Side-chain swaps in a minibinder against a nuclear transport factor 2 family protein

The starting design was a 67-residue minibinder that lay with its second helix against a nuclear transport factor 2 family protein from an unclassified Thalassobaculum. All structures and outcomes described here were computed predictions, untested by experiment.

Target sequence, possibly one domain of the protein: MIDGRRNLDAYLAAYDVMGPDRLDVFDPVCDPDVRFVDPFNDLRGLERFKDVYRHMYETLEDPRFTIHDSAVGEKAGYIRWHFDFGLRGRAMTIDGMSEVAFGPDGKVVAHIDHWDAGAQVYGRVPVLGAAIGLVRRKLAV

Starting binder sequence: SALEKFEREKAILFDQYMADVEDLADNYDGSSIDKPNFKLQDIFFEYLYLMGNAYDQYQIDLAIENS

Along that helix, binder F38 rested on target D51, V52 and H55, while binder N37, L40, Q41 and F44 gathered around target F40. Binder F45 sat among hydrophobic side chains, and binder E46, N53 and D56 made polar contacts with the target's R88 or R90. Each step applied one or two swaps to the current lead, the best binder up to that point.

The first step, Y49E, replaced a tyrosine that lay against target L87, R88 and R90. Once it was introduced, the design became a weaker binder in the prediction, and the swap was dropped. The glutamate could not be placed reliably, so any reason is tentative, but a charge may have been unwelcome beside the leucine despite the nearby arginines.

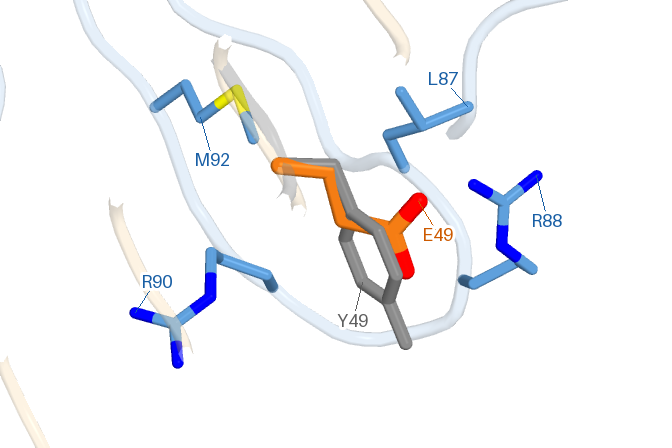
Y49E laid onto the earlier pose, with the old side chain in gray, the new one in orange, and target L87, R88, R90 and M92 in blue. In every panel, a dashed line is a polar contact in that particular model; a bond that most other predictions lack is treated as absent in the text.

L48I altered a leucine that touched target M92. The prediction flagged little or no change in affinity, and the leucine stayed. Isoleucine reached target M92 and V121, and contacts appeared elsewhere, but the two similar side chains seemed to serve about equally.

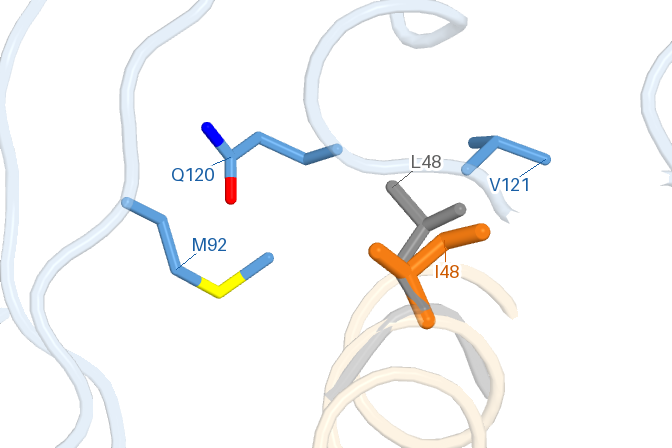
L48I beside target M92, Q120 and V121, with the old binder laid onto the new pose.

A25V enlarged a first-helix alanine that had no consistent contact with the target. Following this swap, the target was predicted to be bound better, and the variant became the current lead. Valine met target L134 and V135, and binder L48 picked up target Y122. The added methyl groups probably let the first helix reach a hydrophobic surface for which alanine was too short.

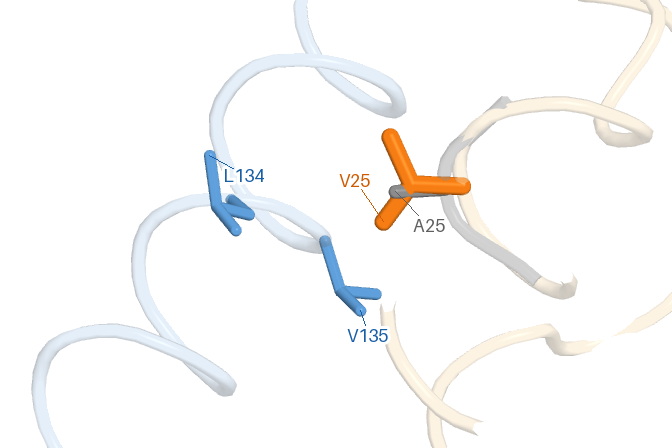
A25V beside target L134 and V135, with the old binder laid onto the new pose.

E46L replaced a glutamate that formed a salt bridge with target R88. The variant's modelled grip was about the same as before, so it was not kept. Leucine only grazed target L87 and R88, suggesting that the bridge had added little, as is common for ion pairs that compete with water.

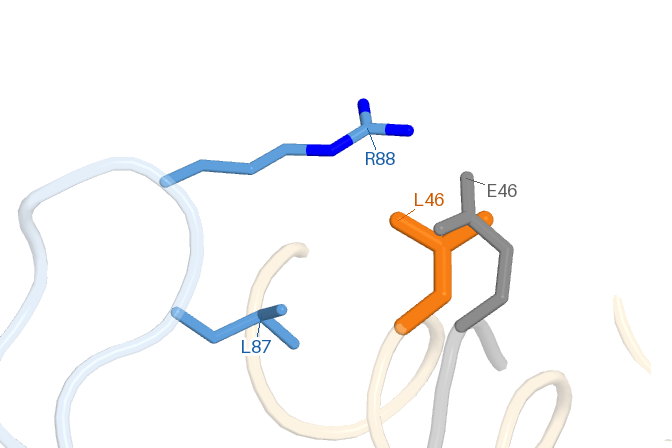
E46L beside target L87 and R88.

The next step paired N37Q with F45D. The asparagine had rested on target F40 and hydrogen-bonded to its backbone, while the phenylalanine had nestled among target L60, F85, I94 and W115. With both swaps, the binder was expected to bind far less avidly, and neither was retained. Neither new side chain had a dependable position. Putting a carboxylate into a hydrophobic pocket was a plausible cause, although the two effects were not separated.

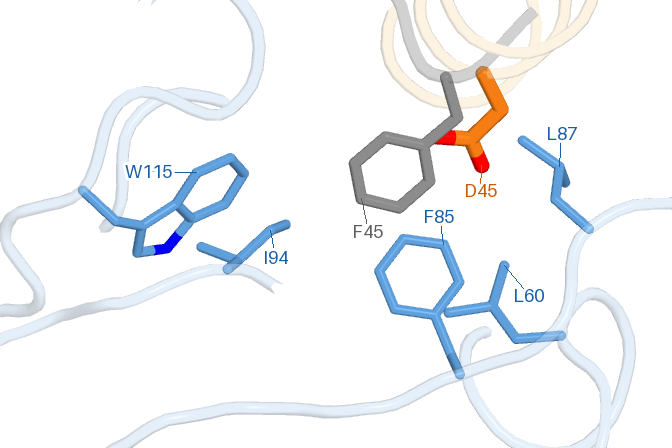
F45D among target L60, F85, L87, I94 and W115.

Y28D changed a loop tyrosine that leaned on target K138 and L139. Once it was made, predicted binding weakened, and the current lead stood. Aspartate kept only the contact with L139, although the binder gained contacts elsewhere. The ring had probably covered the leucine and the lysine's hydrocarbon stem better than a short, charged group could.

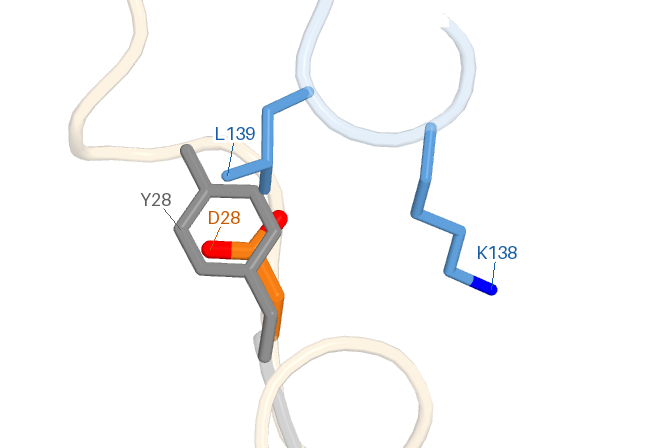
Y28D beside target K138 and L139.

Y49A and L50N came together. The tyrosine had lain on target L87, R88 and R90, whereas the leucine had no regular partner. The pair was flagged for a predicted affinity gain and joined A25V in the current lead. Alanine fitted against target L87 and M92, and asparagine hydrogen-bonded to target R88; binder F38 and D42 also gained packing against target N41 and H55, respectively. A snugger fit, the new hydrogen bond or both could have been responsible.

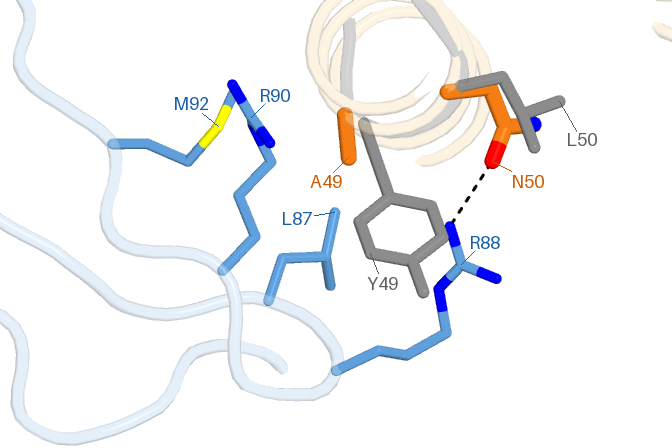
Y49A and L50N beside target L87, R88, R90 and M92.

M18I exchanged a first-helix methionine that touched target V127. Following the swap, the target was predicted to be bound worse than by the current lead, which kept its methionine. Isoleucine made no lasting contact, perhaps because its shorter, branched chain could not span the gap.

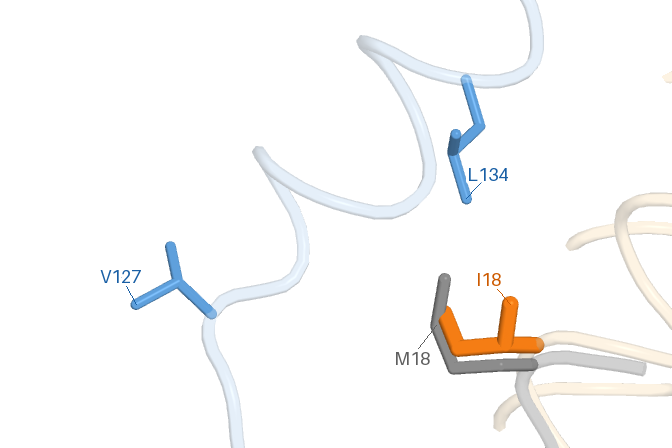
M18I near target V127 and L134.

V21T and F44N altered a valine that touched target A131 and a phenylalanine that touched target F40, V125 and L128. This variant's computed grip was looser, and it was set aside. Threonine lost steady contact, and asparagine retained only target F40. The binder also shifted, gaining some contacts but losing others, including its salt bridge to target R48 and its hydrogen bond to the F40 backbone. Both swaps made hydrophobic positions polar, and either may have unsettled the pose.

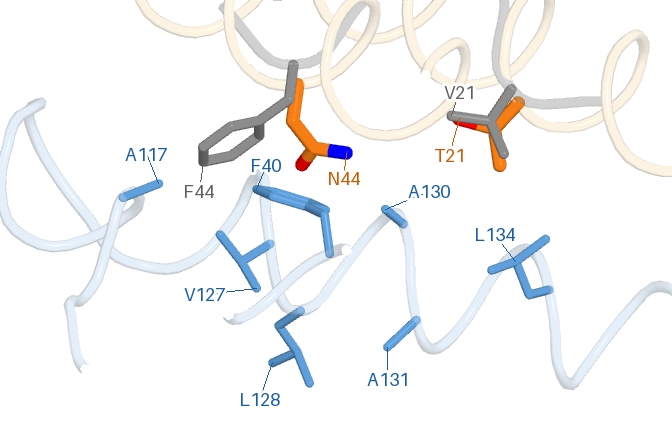
V21T and F44N with target residues including F40, L128 and A131.

E46L was then tried on the newer lead, where the glutamate both packed and paired with target R88. With this swap, the binder was expected to bind much as before, and glutamate again stayed. Leucine still lay against R88, while binder N50 lost its hydrogen bond to that arginine and binder F44 lost target V125. None of the lost interactions appeared essential.

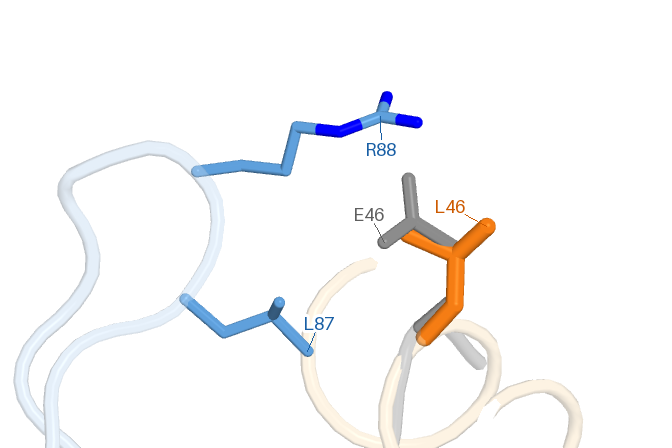
E46L next to target L87 and R88.

N53D put a charge on a residue that had hydrogen-bonded to target R90. Once it was introduced, the design became a far weaker predicted binder and was discarded. Aspartate formed salt bridges with target R88 and R90, so the contacts did not explain the loss. One possibility was the cost of stripping water from another carboxylate near binder E46 and D56.

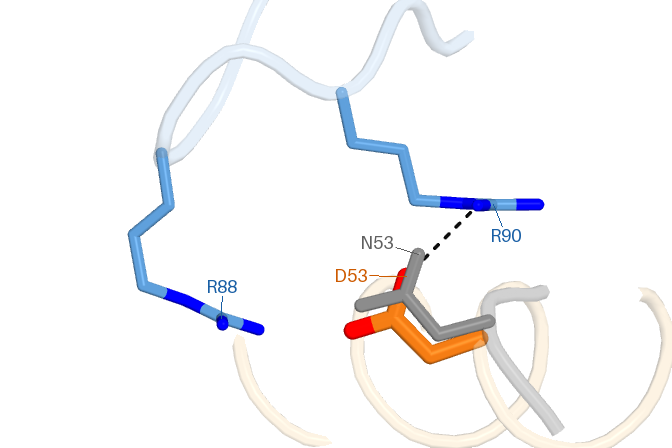
N53D beside target R88 and R90.

F45L shrank the side chain lodged among target L60, F85, I94 and W115. The prediction flagged a large affinity loss, and phenylalanine was retained. Of those four partners, leucine reached only F85. Hydrophobicity alone therefore seemed insufficient in a pocket that probably needed the ring's size and shape.

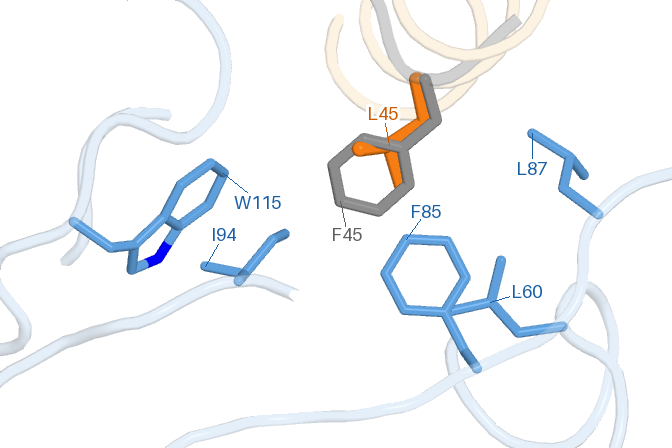
F45L among target L60, F85, L87, I94 and W115.

L40M and E46Q changed a leucine touching target F40, A131 and I132 and the glutamate paired with target R88. Following these swaps, the target was predicted to be bound about as well as by the current lead, which remained in place. Methionine touched target F40 and V135, and glutamine packed against and hydrogen-bonded to R88. Each apparently offered a comparable substitute.

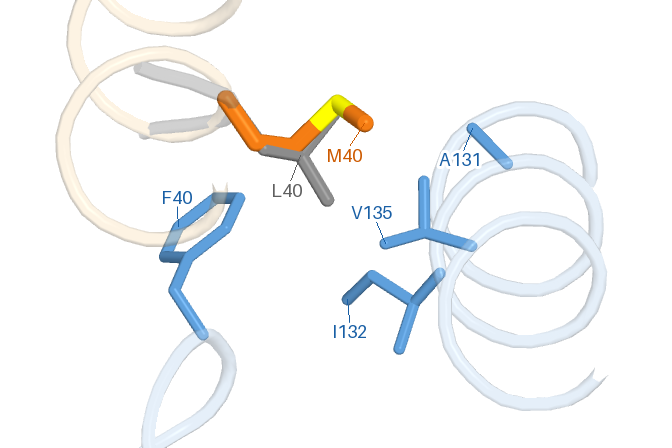
L40M among target F40, A131, I132 and V135.

P36F replaced a second-helix proline that only brushed target L139. The variant's modelled grip was tighter than before, and it became the current lead. Phenylalanine settled on target V135 and L139, probably extending the hydrophobic patch around binder V25. In the first helix, Y17 gained contacts with target V127 and A131, and E22 a salt bridge with target K138, while some second-helix contacts lapsed.

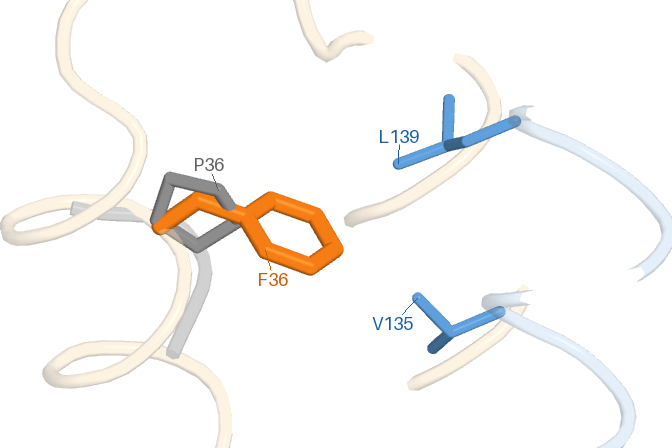
P36F beside target V135 and L139.

E22F and F38L replaced the glutamate paired with target K138 and the ring resting on target D51, V52 and H55. With these swaps, the binder was expected to bind less avidly, and both were dropped. The new phenylalanine scarcely reached target L134, and leucine held only target H55. The missing salt bridge, the reduced packing or both may have mattered.

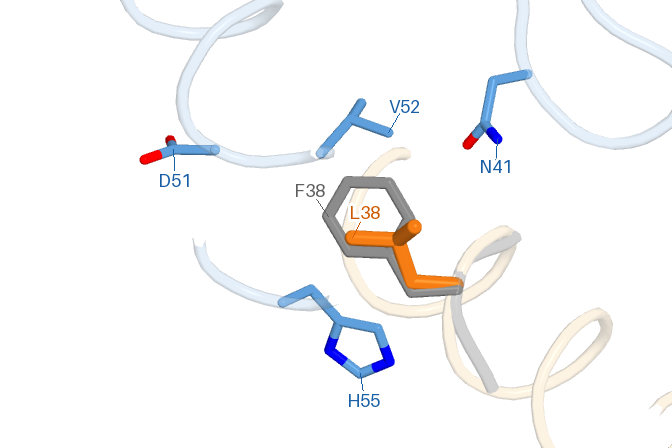
F38L beside target N41, D51, V52 and H55.

F14Y and D34E modified a phenylalanine on target V127 and an aspartate paired with target R48. Once both were introduced, the design became a weaker predicted binder, and the current lead was unchanged. Glutamate kept the salt bridge and added packing on R48, whereas tyrosine left V127 and only skimmed target A130. That lost packing offered one explanation, but neither swap was tested alone.

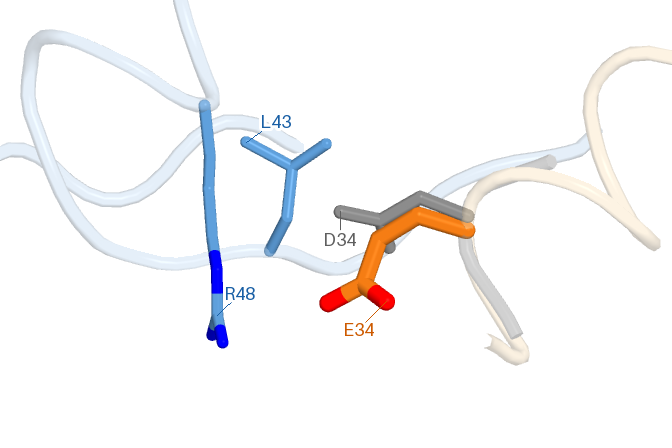
D34E beside target L43 and R48.

The best design overall carried A25V, P36F, Y49A and L50N. It was predicted to bind far better than the starting design, and its interface was modelled with confidence.

Final binder sequence: SALEKFEREKAILFDQYMADVEDLVDNYDGSSIDKFNFKLQDIFFEYLANMGNAYDQYQIDLAIENS

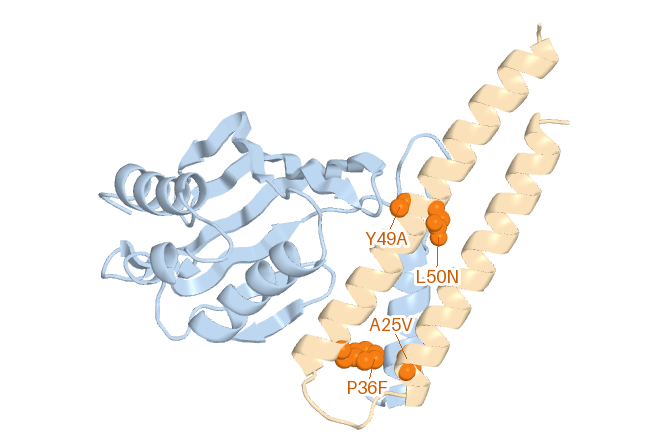
The whole final complex, with the target in pale blue, the binder in pale orange and the side chains changed by A25V, P36F, Y49A and L50N as orange spheres.

The predictions favored a binder that engaged this target with both its first and second helices. The clearest needs were on the second: a phenylalanine at 45 for the pocket of target L60, F85, I94 and W115, and a neutral asparagine at 53 beside target R90. Along the target surface from V127 to L139, they favored hydrophobic side chains with enough reach, namely binder M18, V25, Y28 and F36. Paired swaps gave less direct support for keeping binder F14, V21, E22, D34, N37, F38 and F44, and for combining a small residue at 49 with a polar one at 50. Binder positions 40 and 48 tolerated similar hydrophobic residues, and 46 did not need its charge. The changes to avoid were shrinking the ring at 45, making hydrophobic contacts polar, and adding acids at 49 or 53 merely because target arginines lay nearby.